# Designing a minibinder against a Methanosarcinaceae acyltransferase

Our target was an acyltransferase from Methanosarcinaceae, possibly just one domain of it.

Target sequence: MTKINKIHNISKAEELFRSCLMKIAKSIFSYKLRRSIYRYLGMKIGKDSFIGSGLEVIDITLANQIILGERVTIAPSATIVVSSGPNKSKLSRIYPRKIEKVIIDDDAWIGTGSILLPGVKIGTMSIVGSGSVVTKDVQPYTIVAGVPAKIIKRIEVDSDENSF

Starting binder, 67 residues: LSAPERAALIDIVIDYLETPDPDDPPNPEADRLLAYMRDVRARGAPPEAFRRAMRALRGFMARNGGR

Computed backbone of the complex, before any changes:
Amino acid sequence: MTKINKIHNISKAEELFRSCLMKIAKSIFSYKLRRSIYRYLGMKIGKDSFIGSGLEVIDITLANQIILGERVTIAPSATIVVSSGPNKSKLSRIYPRKIEKVIIDDDAWIGTGSILLPGVKIGTMSIVGSGSVVTKDVQPYTIVAGVPAKIIKRIEVDSDENSF
Amino acid sequence: LSAPERAALIDIVIDYLETPDPDDPPNPEADRLLAYMRDVRARGAPPEAFRRAMRALRGFMARNGGR
């Protein structure tokens, strides 16, 4: 929380520039250039990770709170929410703004159109089904799907165990 | 674009050119472009050099499949 508040000290011109960079990254064809833009914006992106088109980061000035491991796949049109709150609604008295890191570990696969809420950790080798809303951590080697996402099954990594 | 913004865009392009896929064959055009981008960056990305650099990048991407 304290580190995140320091990020909000950027100028309005810089904030606008970063927002424009995200719009470019979302729409360009080259995934390598897209990845470089998100890395500049602050995302930690491990080796051989893929970011599909249309990735929305909320808010983009908090992109440094997003950590992707190696060989992560983010399919198109995903949304990663680092900051969420009801602004000036009277609900803010009950549900204050939440700013929390999102961590996606090695080899995880985030399906098309998925939404990751603040503070979730997606475990290694896990799968988030397309169109899912992830509200809680996903354990390693686990497939989740739905709104809210629920466990569908575990991923077996040893063919001998498939005889179960 | 301000000088910091031009520098930022050059830095993005440098990262893009420095991180090819592991199995990509050597690409002398990319190596030359990287050296050029590094030179532009070292000079503070002055506006005319920056515009030429962005045109060079666009041409490179068109010739190399736009990946």

The target's site was mostly helical. It offered greasy side chains at F17, L21, L33, I37 and Y40, polar ones at Y31, K32, R35, S36 and R39, and loop residues F29, S30, K47 and D48. The binder met it with its first helix, the following loop, M61 in its third helix, and its tail.

Every structure and binding effect you will meet here was computed, and none was measured. A script chose the replacements, making each variant from the best design so far, which we'll call the parent.

## 1. Positions 8, 61 and 66

We began with A8->V, M61->K and G66->S, and this variant's predicted affinity came out far behind the parent's. It had no reliable pose, so we could only reason from the old contacts. Binder A8 had nestled against target F17 and Y40, M61 had rested on target L33, and G66 had skimmed target F29 and S30. Crowding at 8 or a charge beside leucine were plausible culprits.

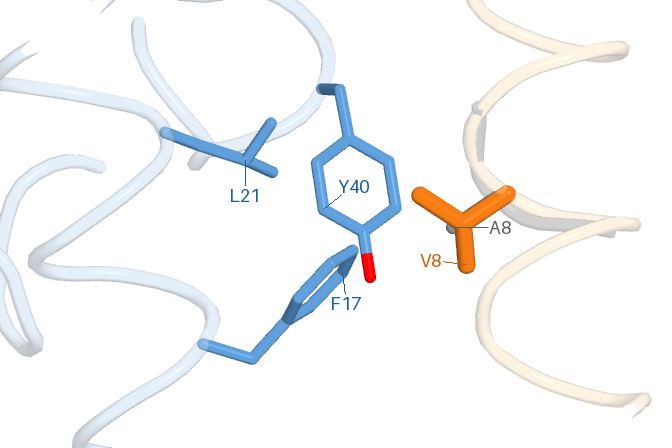
A8->V near target F17, L21 and Y40, with the old side chain gray, the new one orange and target residues blue. Each close-up shows one of several predicted models, with close polar atoms joined by dashes; the text goes by what most predictions agree on, which may be fewer bonds.

## 2. Positions 16, 21 and 61

With Y16->K, D21->S and M61->R, the modelled interaction suffered badly, and the binder's placement was uncertain. Its Y16 had lain against target K32 and L33, while its D21 had hydrogen-bonded to target Y31 and paired with K32. Adding two positive charges and removing a negative one probably suited this basic surface poorly.

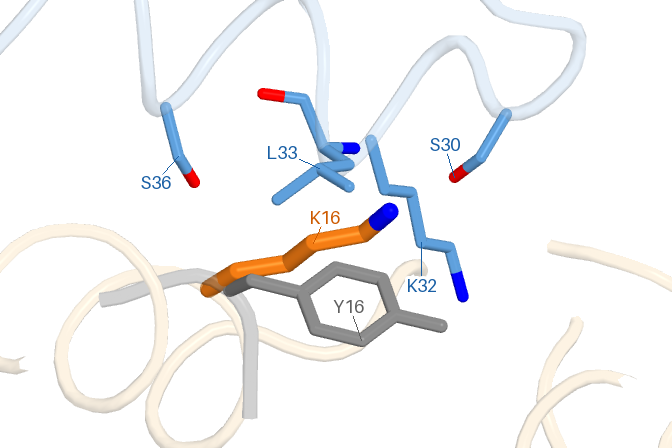
Y16->K by target S30, K32, L33 and S36, with the variant laid onto the parent's pose.

## 3. Positions 5, 8 and 15

The variant carrying E5->Q, A8->I and D15->E was predicted to perform worse than the parent. Binder Q5 and I8 kept the old contacts with the target's aromatic rings. E15 still hydrogen-bonded to target S36 and formed a salt bridge with R39, but no longer packed against S36, and binder I12 lost touch with target L21. Perhaps the larger side chains eased the helix out of its seat.

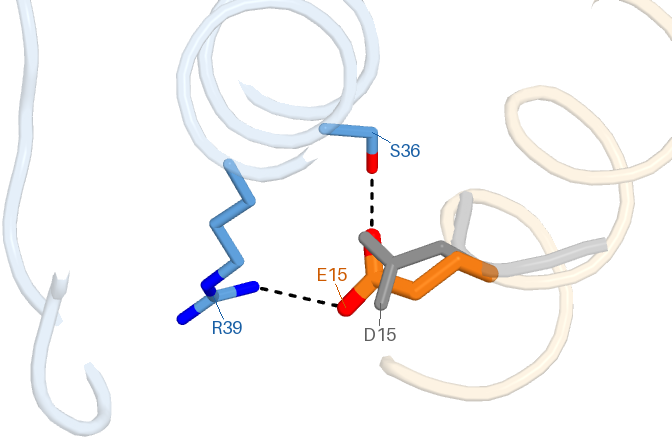
D15->E beside target S36 and R39.

## 4. Positions 5, 61 and 66

For E5->P, M61->E and G66->S, computed affinity fell far below the parent's, and no dependable complex emerged. Proline might have disturbed the first helix where binder E5 had leaned on target F17. Equally, glutamate was an unlikely substitute for methionine against greasy target L33.

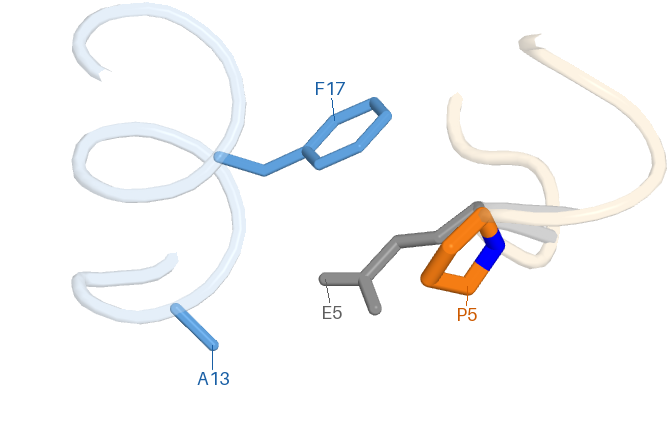
E5->P near target A13 and F17.

## 5. Positions 16, 61 and 67

Next came Y16->H, M61->F and R67->Q, and the predicted interaction suffered heavily. Histidine offered a smaller, more polar ring to target K32 and L33, and phenylalanine was stiffer than methionine. Binder R67 had bonded to target S30 through a backbone group, which glutamine could in principle preserve. Without a trustworthy pose, the cause stayed open.

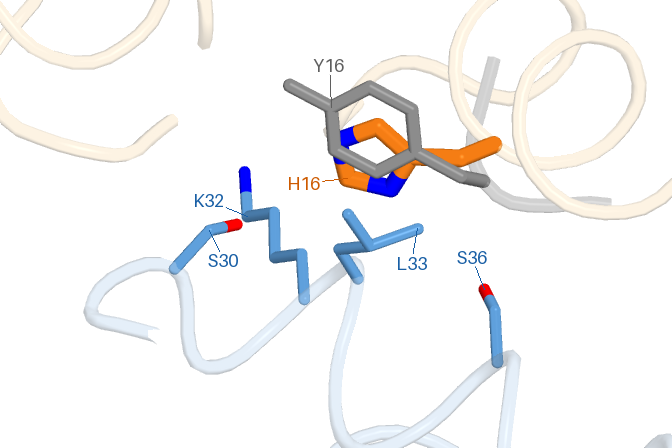
Y16->H among target S30, K32, L33 and S36.

## 6. Positions 5, 12 and 21

With E5->Y, I12->Y and D21->Y, the binder was expected to perform far worse than the parent, and it found no settled position. Its I12 had been tucked among target L21, S36, I37 and Y40, where a tyrosine might simply not fit. The acid that had engaged target Y31 and K32 was also gone.

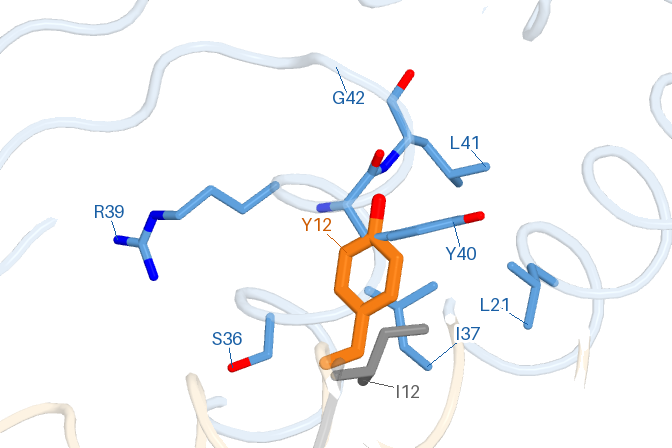
I12->Y, with the variant laid onto the parent's pose, amid target L21, S36, I37, R39, Y40, L41 and G42.

## 7. Positions 5, 9 and 21

The combination of E5->P, L9->I and D21->Y left predicted affinity far behind, with the pose unresolved. Binder L9 had only grazed target F17 and L21, so suspicion fell more naturally on the helical proline or the missing aspartate, though nothing here separated them.

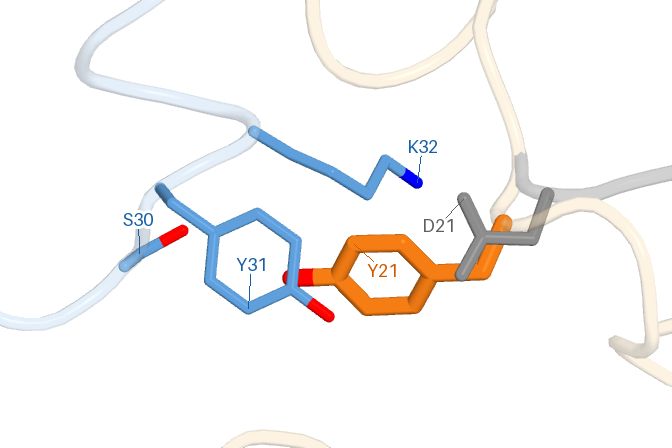
D21->Y next to target S30, Y31 and K32.

## 8. Positions 5, 16 and 65

After E5->Y, Y16->I and G65->K, the computed interaction was much poorer and its geometry unreliable. Isoleucine lacked the broad ring that had covered target K32 and L33. Binder G65 had only brushed target F29, but lysine could have stiffened the tail while bringing positive charge toward a basic site.

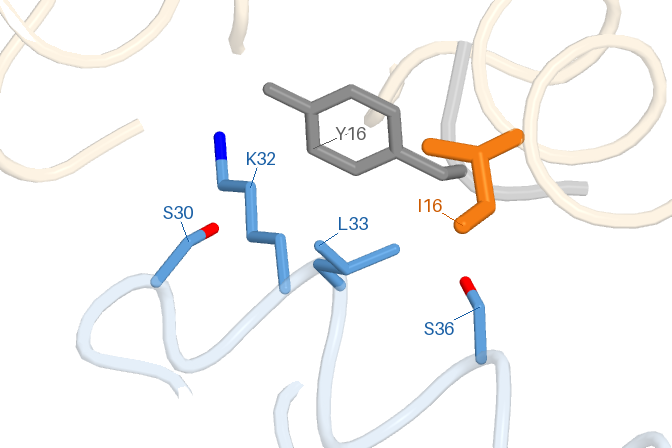
Y16->I facing target S30, K32, L33 and S36.

## 9. Positions 12, 15 and 67

The variant with I12->V, D15->M and R67->K performed far worse than the parent in prediction, giving no credible pose. Valine had less bulk to fill the space among target L21, I37 and Y40. Methionine could not reproduce binder D15's salt bridge to target R39 and was a poor hydrogen-bond partner for S36. Either might have mattered more than the conservative tail swap.

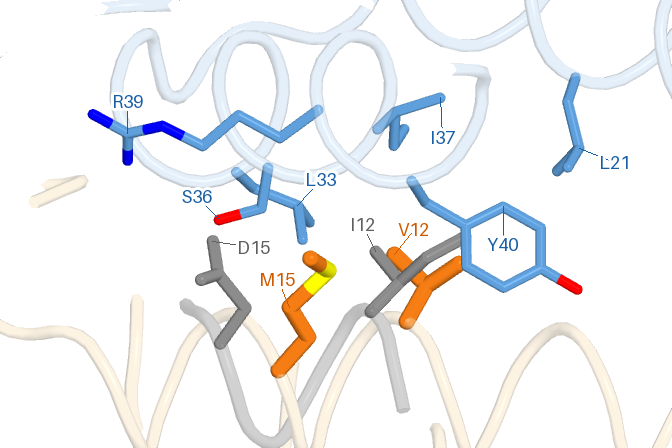
I12->V and D15->M against target L21, L33, S36, I37, R39 and Y40.

## 10. Positions 19, 49 and 67

With T19->Y, A49->E and R67->W, predicted affinity came out ahead, and this variant became the parent. Binder W67 kept the backbone hydrogen bond to target S30 without placing a positive charge near K32. Y19 only skirted target R35 and R39, E49 made no lasting contact, and binder D21 lost its salt bridge to K32. Reduced repulsion might have helped, but the contacts gave no clear explanation.

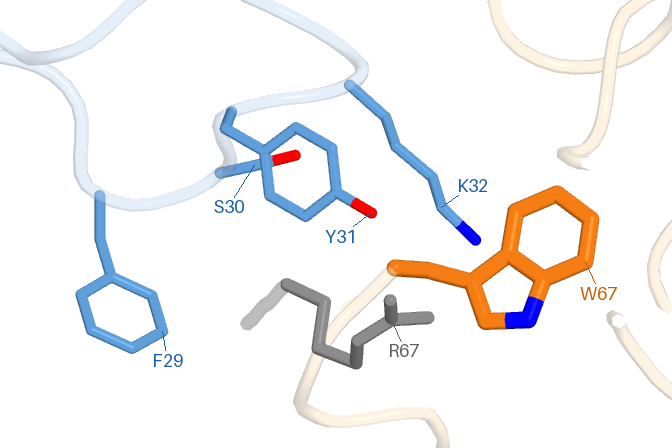
R67->W alongside target F29, S30, Y31 and K32.

## 11. Position 16

With Y16->F alone, the modelled interaction suffered. Phenylalanine still lay against target K32 and L33 and kept the backbone hydrogen bond to S36, so the contacts did not account for the loss. Tyrosine's hydroxyl apparently contributed something, perhaps by suiting a partly exposed, polar edge.

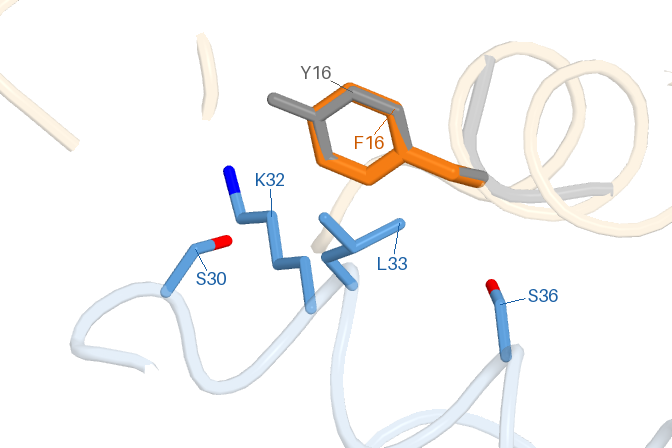
Y16->F beside target S30, K32, L33 and S36.

## 12. Positions 8, 21 and 24

The A8->D, D21->N and D24->G variant was predicted to perform far worse than the parent, and could not be placed with confidence. In this parent, binder D21 hydrogen-bonded to target Y31 and paired with R35, close to the like-charged D48, while binder D24 paired with target K32. The replacements removed both loop charges and put an acid where alanine had met target F17 and Y40. Any of these could have been costly.

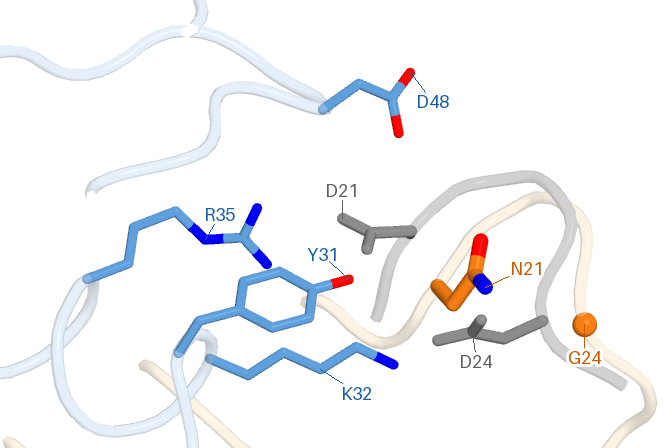
D21->N and D24->G near target Y31, K32, R35 and D48, with the variant laid onto the parent's pose.

## 13. Position 22

For P22->S, computed affinity came out far ahead, and the serine was carried forward. Proline had merely rested against target D48, whereas serine hydrogen-bonded to it through both backbone and side chain. The chemistry offered a likely reason: proline has no backbone NH to donate, while serine has that and a hydroxyl, both good partners for a carboxylate. Farther away, binder L9 now packed against target F17.

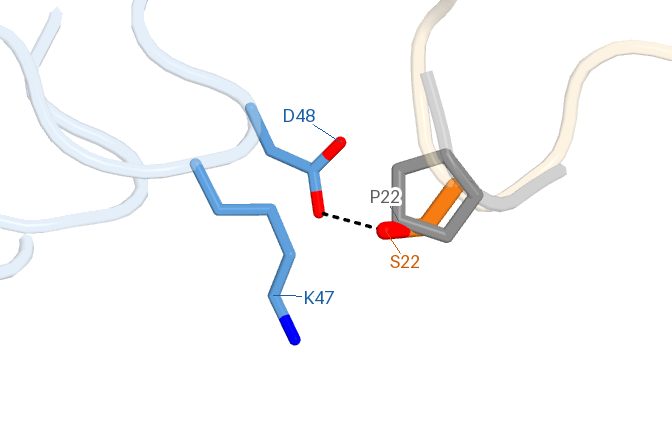
P22->S by target K47 and D48.

## 14. Position 5

With E5->D, the predicted interaction was essentially unaffected, and the parent stayed. The shorter acid still leaned on target F17, suggesting that this contact did not need glutamate's full reach.

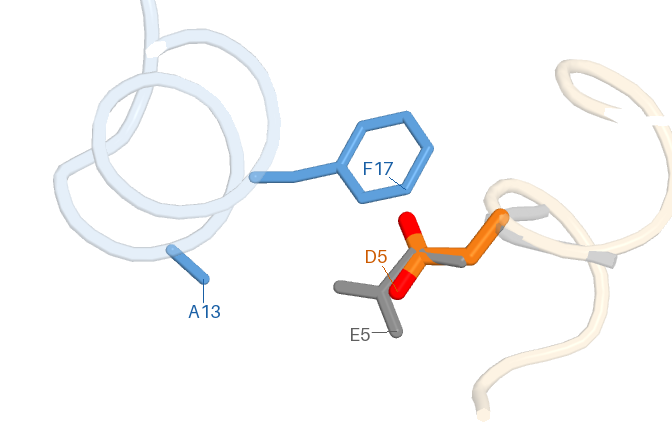
E5->D near target A13 and F17.

## 15. Positions 19, 57 and 67

The variant combining Y19->T, L57->F and W67->R was expected to perform better than the parent, and took its place. Binder F57 reached target L33, which leucine had not steadily touched. T19 kept the backbone hydrogen bond that Y19 had by then formed with target R35, and also hydrogen-bonded to and packed against R39. R67 retained the backbone bond to target S30. Notice that two replacements from variant 10 were undone, so neither had been indispensable. The new contacts at 19 and 57 could share the credit.

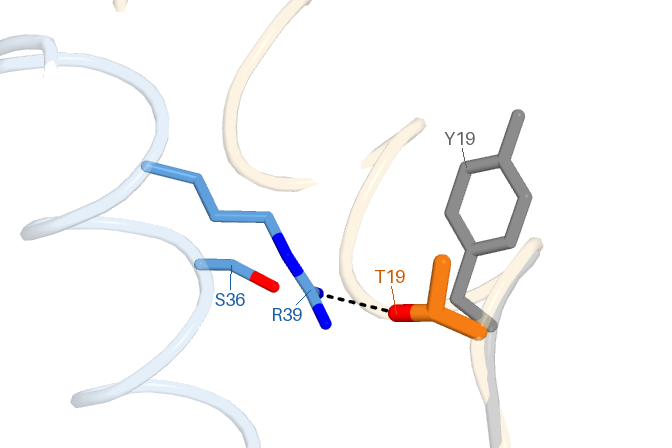
Y19->T next to target S36 and R39.

## 16. Positions 19, 21 and 66

With T19->L, D21->K and G66->T, predicted affinity dropped far behind the parent's, and no convincing pose remained. Leucine lacked threonine's hydroxyl for target R39, and lysine reversed the charge facing target R35. Threonine might also have constrained the binder's tail near target F29 and S30.

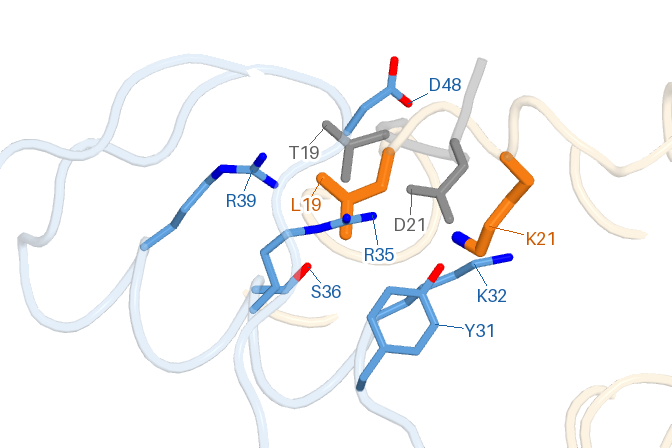
D21->K and T19->L among target Y31, K32, R35, S36, R39 and D48, with the variant laid onto the parent's pose.

## 17. Position 5

Under E5->Q, the computed interaction barely changed, so the parent was kept. Glutamine touched target F17 just as glutamate had, implying that charge mattered little here. That also pointed to A8->I or D15->E as the likelier trouble in variant 3, although its parent was different.

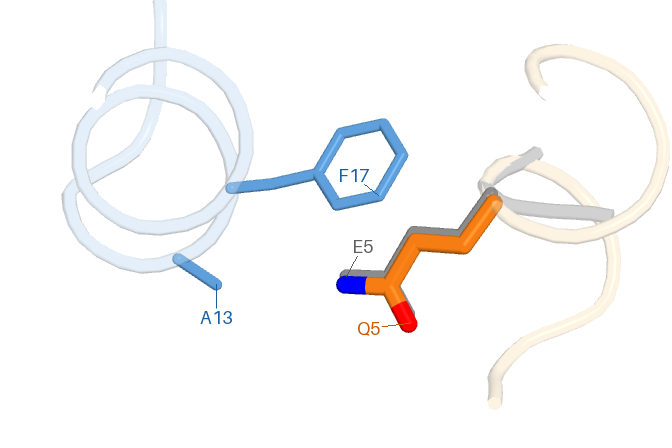
E5->Q beside target A13 and F17.

## 18. Position 21

The D21->L variant performed far worse than the parent in the model. Leucine packed against target Y31, but the hydrogen bond to it and the salt bridge to R35 were gone. Neither removing the like charge near target D48 nor a new backbone-to-backbone bond between binder R67 and target K32 made up for it. This single replacement suggested that the aspartate's polar bonds were central, consistent with every other variant altered here.

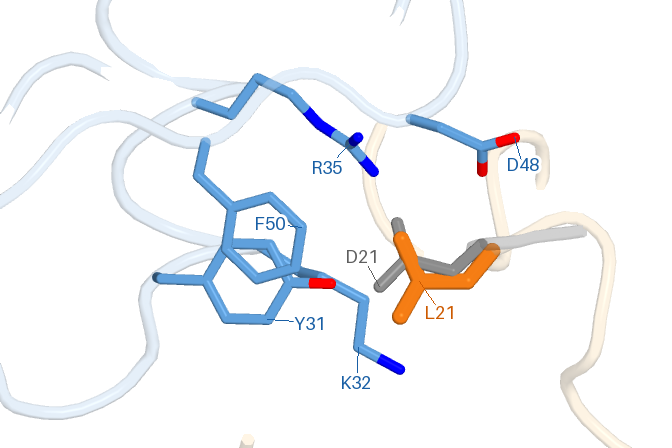
D21->L amid target Y31, K32, R35, D48 and F50.

## 19. Positions 19, 36 and 49

With T19->S, Y36->R and E49->A, predicted affinity came out about even, and the parent stood. Serine gave up threonine's packing against target R39 but kept the hydrogen bonds to R35 and R39, so a small hydroxyl side chain seemed sufficient. Binder positions 36, in the second helix, and 49, in the third, made no lasting target contact before or after.

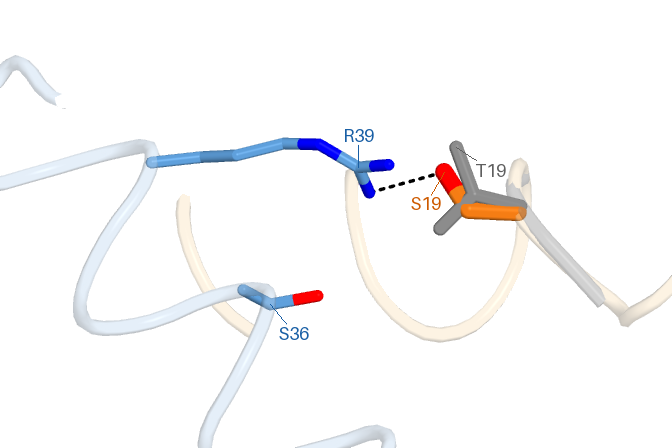
T19->S by target S36 and R39.

## What this target wants from a binder

The best design overall was variant 15, which differed from the start by P22->S, A49->E and L57->F. It was predicted to bind far better than the starting binder, with a confidently modelled interface.

Final sequence: LSAPERAALIDIVIDYLETPDSDDPPNPEADRLLAYMRDVRARGAPPEEFRRAMRAFRGFMARNGGR

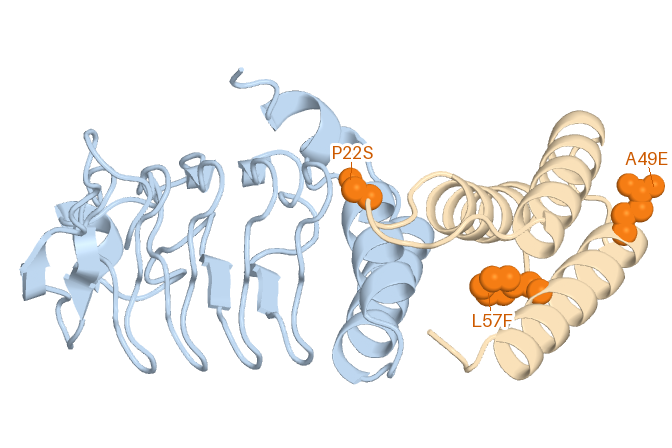
The whole final complex, with the target pale blue, the binder pale orange and side chains that differ from the start as orange spheres.

The predictions most clearly favored three binder residues, each tested alone: tyrosine at 16 against target K32 and L33, aspartate at 21 for target Y31 and R35, and serine at 22 to hydrogen-bond with target D48.

The remaining preferences rested on combined replacements and modelled contacts. On the binder's first helix, they favored a small A8 and a snug I12, with L9 alongside, against the target's greasy patch of F17, L21, I37 and Y40. Along the target's basic stretch, they favored binder D15 for S36 and R39, threonine or serine at 19 for R35 and R39, and D24 for K32. Binder F57 supplied a hydrophobic partner for target L33.

There was latitude at binder position 5, which accepted glutamate, aspartate or glutamine, and at 67, where arginine and tryptophan both made the backbone bond to target S30. The predictions argued against losing the acid at 21, dropping the hydroxyl at 16 or keeping proline at 22. More tentatively, they discouraged bulk at 8 and 12, proline in the first helix and charge at 61.